# A minibinder against a CHAT domain-containing protein from Oscillatoriales

Target sequence: MVTNQTVAIVPKAIAILADPVFSSDDERVNNSKQKSDRTLPQQLLDRSARETDIGVWQRLPGTRTEAEAIMALVPDSERVHGFDFAANREMITNPQLSNYRIIHLATHGLLNSTNPELSGVVLSLFDEQGNSQNGFLRLHDVFNLNLPAELVVLSACQTG

Starting binder: MIKVKDGILFIQKKLKLEEIKEIIKNPDEVLKLFKEEAKKYVDDVPDDPKIILFVDNDFEELN

Predicted structure:
Amino acid sequence: MVTNQTVAIVPKAIAILADPVFSSDDERVNNSKQKSDRTLPQQLLDRSARETDIGVWQRLPGTRTEAEAIMALVPDSERVHGFDFAANREMITNPQLSNYRIIHLATHGLLNSTNPELSGVVLSLFDEQGNSQNGFLRLHDVFNLNLPAELVVLSACQTG
Amino acid sequence: MIKVKDGILFIQKKLKLEEIKEIIKNPDEVLKLFKEEAKKYVDDVPDDPKIILFVDNDFEELN
């Protein structure tokens, strides 16, 4: 009898996202100087939007420190992580996350204590090329993922 | 804050890193304790809820 074979998916311990990219000026962004030198009219529009974003979403290196300390408790085969540009909505919506018991999101967050399903976190707002992307994740989006995760931890800096 | 909505248990706590580590090391025991604590405040805690834990964290003390 091969009971291990009849258990097609053994839940892994944890998937962790941390240290997202919130600004196109982030040192992690490739060719950020090149993008800022494109066209002047486009640059002026981008600067106005960035001034608003910069005032809200400062980088949180401590989230990576927390995530690394947690990862040290878990064998490599039992975990996956997404740091920097990989800390994004696409990773959290990936069906592979259905393999994990715990999902840990360490970033900026907005808690709505009255209607907690309206709470959210901010994942990477820019890709590696400096293009903007949707990085906002609301809890109702997580519910729709139909994940077998028993626990979702939102370890968040409250910057409302 | 402790609330149940649509079968999901929402809990807010202020935890230090070592307490977060304990959750990762002993998830079954900690989830049981969260359910038991929640029953003190709400009547409709599901038998096997998904739990969303908000950890209030400033991260600057980790650096």

All structures and binding outcomes here came from computation, not experiment.

## K5E and L53D

In the starting binder, the first incumbent, Lys5 formed a salt bridge with target Glu117. Binder Leu53, in the third strand, made backbone hydrogen bonds to target Val152 and Leu154 and rested on Val153.

Together, K5E and L53D were predicted to strongly disfavor complex formation. The mutant had no reliable modelled pose and was dropped. Glu5 could have repelled the target's glutamate, and Asp53 would have brought charge to a nonpolar surface, but the two effects were not separated.

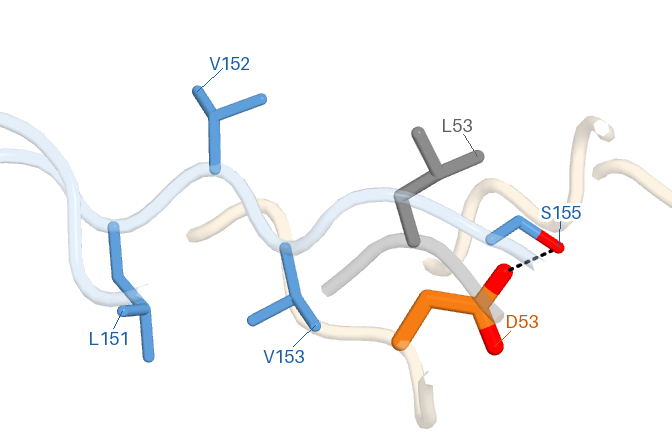
L53D near target Leu151, Val152, Val153 and Ser155, with the old side chain gray, the new one orange and target residues blue. Each close-up shows one of several predicted models, with close polar atoms joined by dashes; the text counts only contacts that most of the models share.

## K5A

This change removed the lysine's charge and its packing against target Glu117. The predicted effect on binding was negligible, and the incumbent stayed. Ala5 only grazed Glu117, so the salt bridge appeared dispensable, as ion pairs competing with water often are.

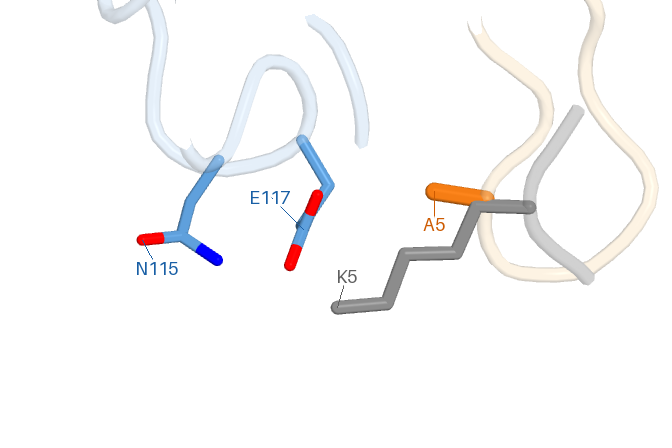
K5A beside target Asn115 and Glu117.

## L17M

Leu17, in the binder's first helix, lay against target Glu66 and Ala69. The L17M mutant was predicted to bind about as well as the incumbent and was not kept. Methionine reached the same residues, suggesting that a flexible nonpolar chain could substitute for the branched one.

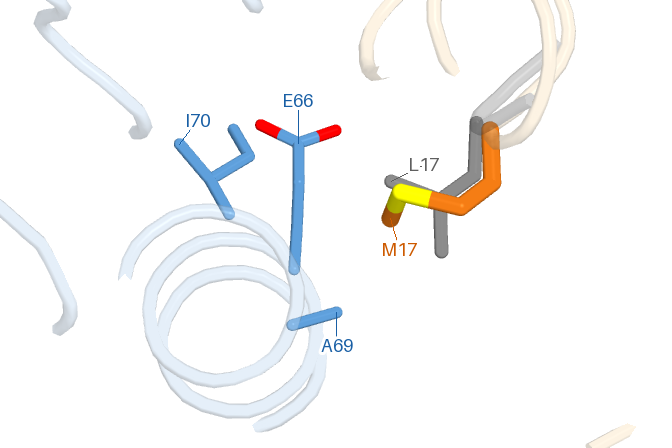
L17M with target Glu66, Ala69 and Ile70.

## I23L and I51V

Binder Ile23 scarcely reached target Leu151. Binder Ile51 packed against that leucine and paired its backbone with target Glu150 and Val152.

The double mutant was expected to hold the target about as avidly as the incumbent, which remained. Leu23 now packed against Leu151, and Val51 preserved the isoleucine's contacts. Both changes were conservative, which probably explained the tolerance.

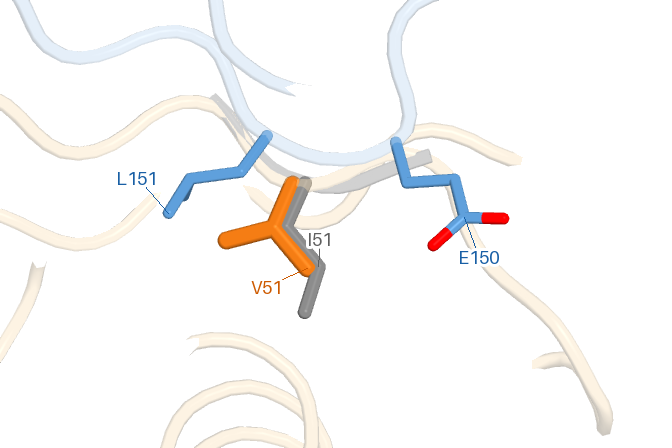
I51V next to target Glu150 and Leu151.

## M1Q and L53Y

Met1, at the start of the binder's first strand, touched target Ser113, while binder Leu53 covered target Val153. Modelling suggested that, upon M1Q and L53Y, the binder lost much of its affinity, and the pair was discarded.

Gln1 found no stable partner. Tyr53 kept the backbone bonds but lost the packing on Val153, and binder Phe10 parted from target Phe143. The ring may have fitted poorly where leucine had sat, although M1Q could also have contributed.

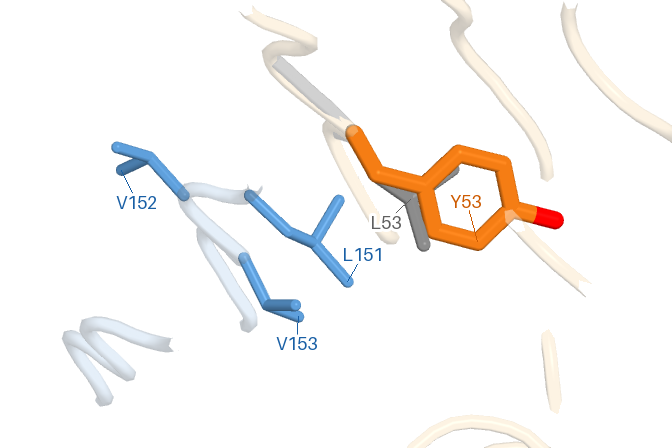
L53Y alongside target Leu151, Val152 and Val153.

## L62I

Leu62, in the binder's terminal loop, leaned on target Gly62 and Glu66. L62I was predicted to leave complex formation essentially unaffected and was not adopted. Ile62 made no lasting contact, while binder Asn57 gained a backbone bond to target Cys157. The leucine's packing was probably of little value, or its loss was offset.

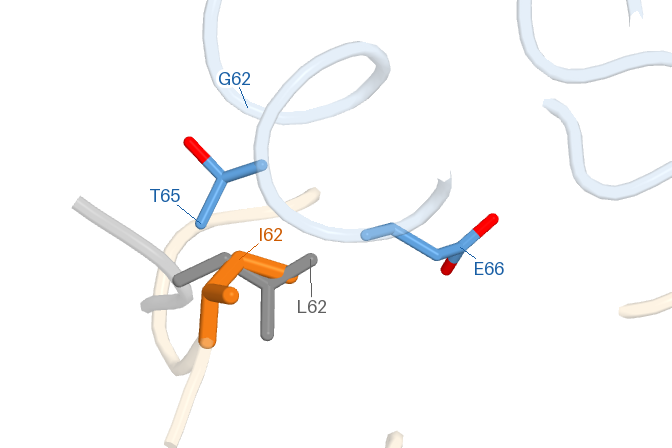
L62I near target Gly62, Thr65 and Glu66.

## L31M and F59Y

Leu31, in the binder's second helix, contacted target Leu151. Phe59, in the terminal loop, nestled among target Gly62, Thr63, Ala106, Ser155, Ala156 and Cys157. The computed result of L31M with F59Y was an increase in binding, and this mutant became the incumbent.

Met31 packed against target Glu150 instead of Leu151. Tyr59 gave up Ala106 and Cys157, reached Leu60, and hydrogen-bonded to Glu66 and Ser155. A hydroxyl plausibly suited this partly polar site, but the gain could not be assigned to either change alone.

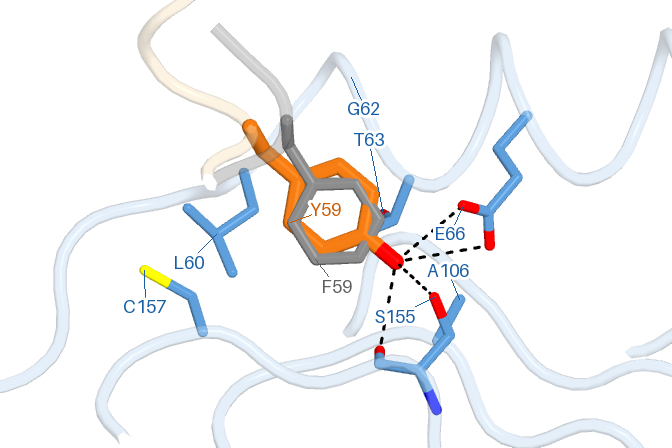
F59Y among target Leu60, Gly62, Thr63, Glu66, Ala106, Ser155 and Cys157.

## F10V and I51Y

Phe10, in the incumbent's second strand, covered target Pro116, Glu117, Leu139 and Phe143. Binder Ile51 still lay on target Leu151. The F10V/I51Y mutant was a roughly equivalent binder by prediction and was set aside.

Val10 only brushed Leu139 and Phe143, while Tyr51 maintained both the strand pairing and the Leu151 contact. Binder Lys5 moved against target Phe143. Either the ring at position 10 mattered little or other adjustments compensated for it.

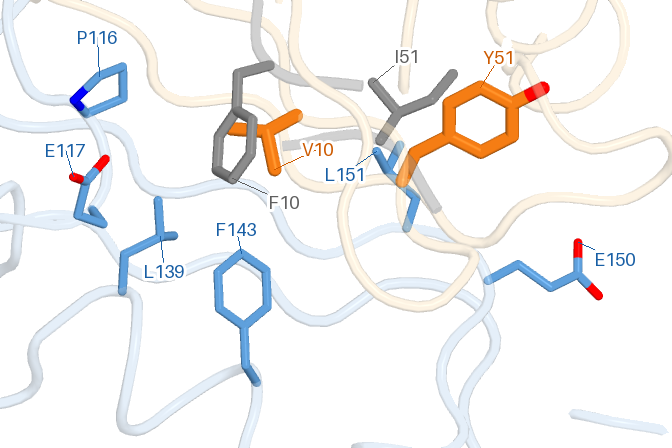
I51Y and F10V with target Pro116, Glu117, Leu139, Phe143, Glu150 and Leu151.

## Q12I and I20Y

Gln12, in the binder's second strand, touched target Leu111, and Ile20, in its first helix, met target Ile70. The double mutant was expected to bind far less avidly than the incumbent and was rejected.

Ile12 added target Ser113, and Tyr20 extended to His104 and Val153. However, binder Lys21, Ile24 and Lys25 lost their respective contacts with target Ala69, Ile102 and Leu73. The bulky tyrosine may have pried the helix away, although it was not tested apart from Q12I.

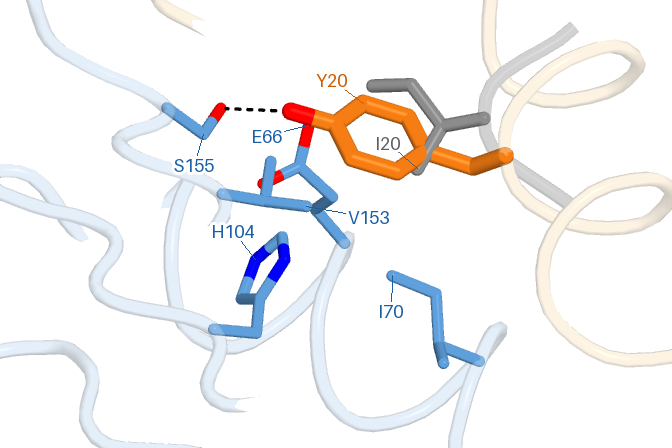
I20Y amid target Glu66, Ile70, His104, Val153 and Ser155.

## F54W

Phe54, in the binder's third strand, occupied a pocket lined by target Leu111, Pro116, Ser119, Leu139 and Leu154. Modelling indicated that the binder gained affinity upon F54W, which joined L31M and F59Y in a new incumbent.

Trp54 left Pro116 and Leu139 but reached Gly109, Leu110, Gly120, Val121 and Ala156. Nearby, binder Asp56 gained a hydrogen bond to target Gln158, and binder Asn57 a backbone bond to target Cys157. The broad indole probably filled the pocket more completely, with the glycines allowing a close approach.

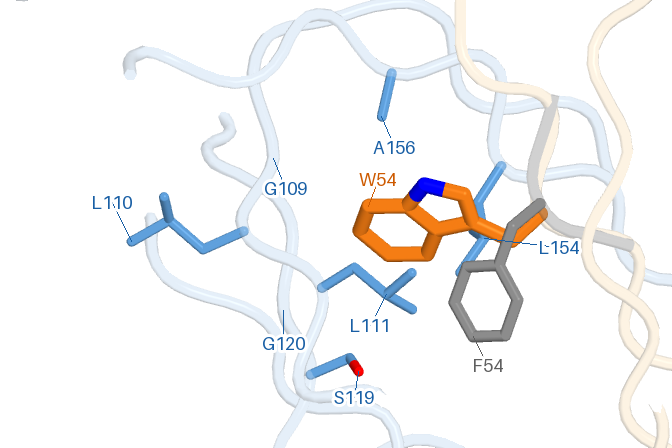
F54W among target Gly109, Leu110, Leu111, Ser119, Gly120, Leu154 and Ala156.

## I52M

Ile52, on the same face of the binder strand, packed against target Leu139, Phe143 and Leu154. I52M was predicted to make little difference to complex formation, so the incumbent stood. Met52 kept Leu139 and Phe143 and traded Leu154 for Val152. This hydrophobic patch seemed to accept either shape.

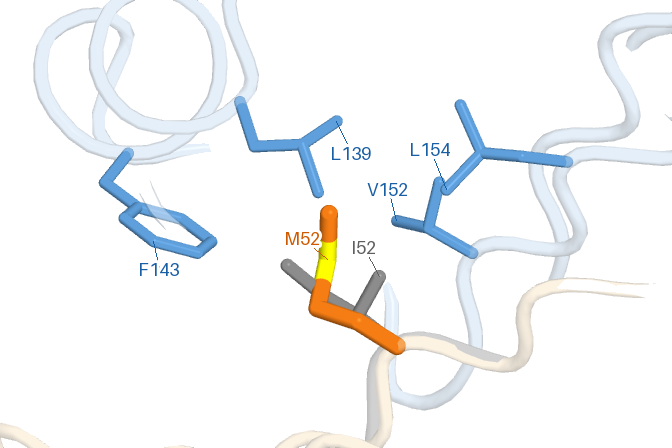
I52M with target Leu139, Phe143, Val152 and Leu154.

## I51R

Binder Ile51 combined packing on target Leu151 with backbone bonds to Glu150 and Val152. For I51R, the calculated effect was a decrease in binding, and the change was not retained.

Arg51 still hydrogen-bonded to both backbones, but it lost Leu151 and formed no salt bridge with Glu150. Farther off, binder Met1 and Lys3 left target Pro116. Isoleucine, valine and tyrosine had all packed against Leu151, suggesting that an uncharged surface mattered more here than exact size.

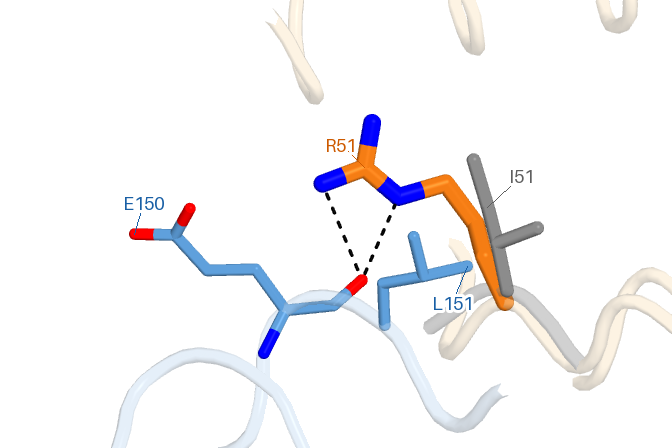
I51R beside target Glu150 and Leu151.

## Y59F

This reversal removed the hydroxyl from binder Tyr59, which hydrogen-bonded to target Glu66 and Ser155. The mutant was predicted to be a comparable binder, and the incumbent kept its tyrosine.

Phe59 lost those bonds but still packed against target Gly62, Thr63, Glu66 and Cys157, as well as Ser155. With Trp54 present, at least, the hydroxyl seemed to add little, which cautioned against crediting it for the earlier gain.

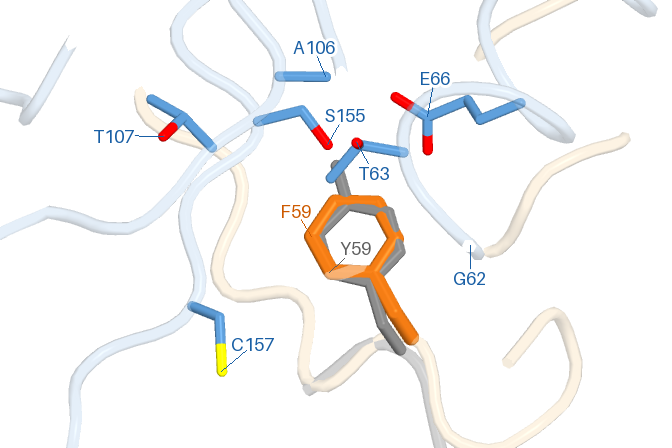
Y59F surrounded by target Gly62, Thr63, Glu66, Ala106, Thr107, Ser155 and Cys157.

## I23A

Ile23, in the binder's first helix, made only glancing contact with target Leu151. The I23A mutant was expected to bind much as the incumbent did and was not carried forward. Ala23 merely skimmed target Ile102. With both leucine and alanine tolerated, the position appeared to contribute little.

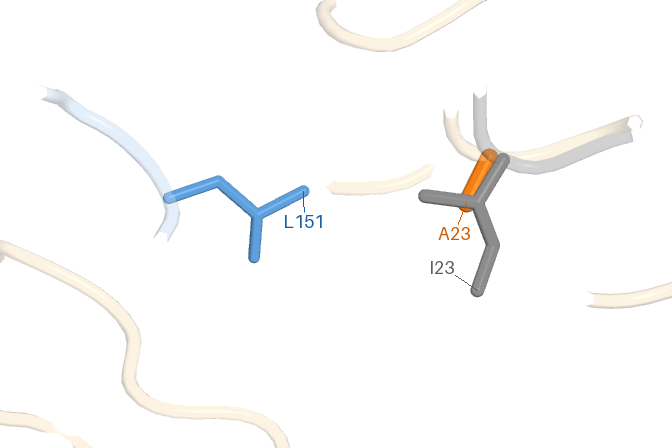
I23A near target Leu151.

## W54H

Binder Trp54 spanned the target pocket from Gly109 and Val121 to Leu154 and Ala156. In the model, the binder lost affinity sharply upon W54H, so tryptophan stayed.

His54 retained only Leu111 and Leu154, and the backbone bond between binder Asn57 and target Cys157 disappeared. The predicted order of tryptophan, phenylalanine, then histidine suggested that the pocket rewarded a large hydrophobic ring, and that a small polar one left it underfilled.

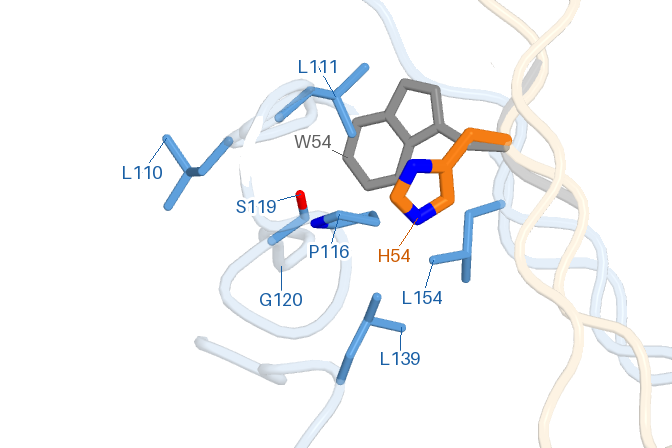
W54H with target Leu110, Leu111, Pro116, Ser119, Gly120, Leu139 and Leu154.

## D58G

Asp58, in the binder's terminal loop, had only marginal contact with target Cys157. D58G was predicted to disfavor complex formation severely and was not kept.

Gly58 made no persistent contact, and neighboring interactions vanished: binder Val55 with target Ser155, Asp56 with Gln158, and Asn57 with Glu66. The aspartate's own contact could not explain so large an effect. Glycine's flexibility may have unsettled the loop that positioned these residues.

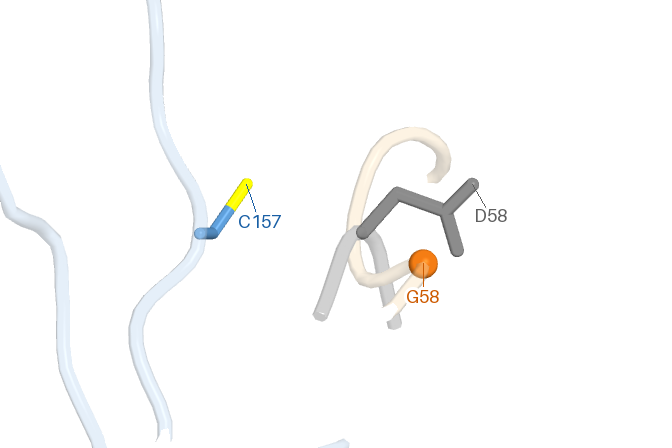
D58G next to target Cys157.

## What the target wants from a binder

The best design carried L31M, F54W and F59Y. It had a confidently modelled interface and was predicted to bind far better than the starting binder.

Final binder: MIKVKDGILFIQKKLKLEEIKEIIKNPDEVMKLFKEEAKKYVDDVPDDPKIILWVDNDYEELN

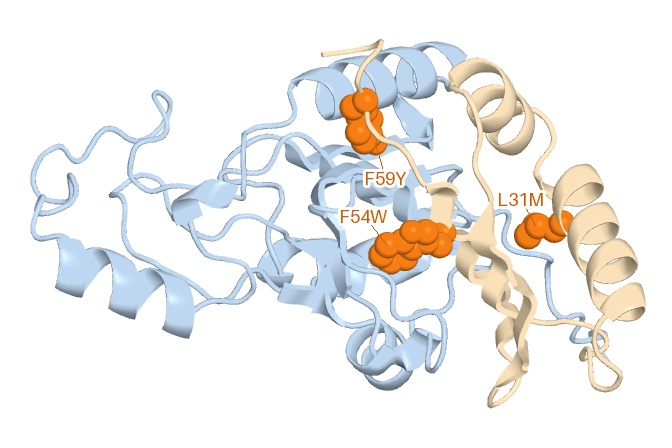
The final complex, with the target pale blue, the binder pale orange and side chains that differ from the start as orange spheres.

The predictions favored a binder strand, residues 51 to 55, paired with the target backbone from Glu150 to Ala156. Its clearest need was a large hydrophobic ring at position 54, with tryptophan the best tried. Position 51 suited uncharged side chains that covered target Leu151, and position 52 took isoleucine or methionine. Leucine at 53 and isoleucine at 20 were the safer choices, although their replacements were tested only in double mutants.

In the binder's terminal loop, the models favored retaining Asp58 and accepted either tyrosine or phenylalanine at 59. Binder positions 17, 23 and 62 tolerated the changes tried, as did position 5 with alanine. The predictions argued against histidine at 54, arginine at 51 and glycine at 58 and, less certainly, against aspartate at 53 or tyrosine at 20 or 53.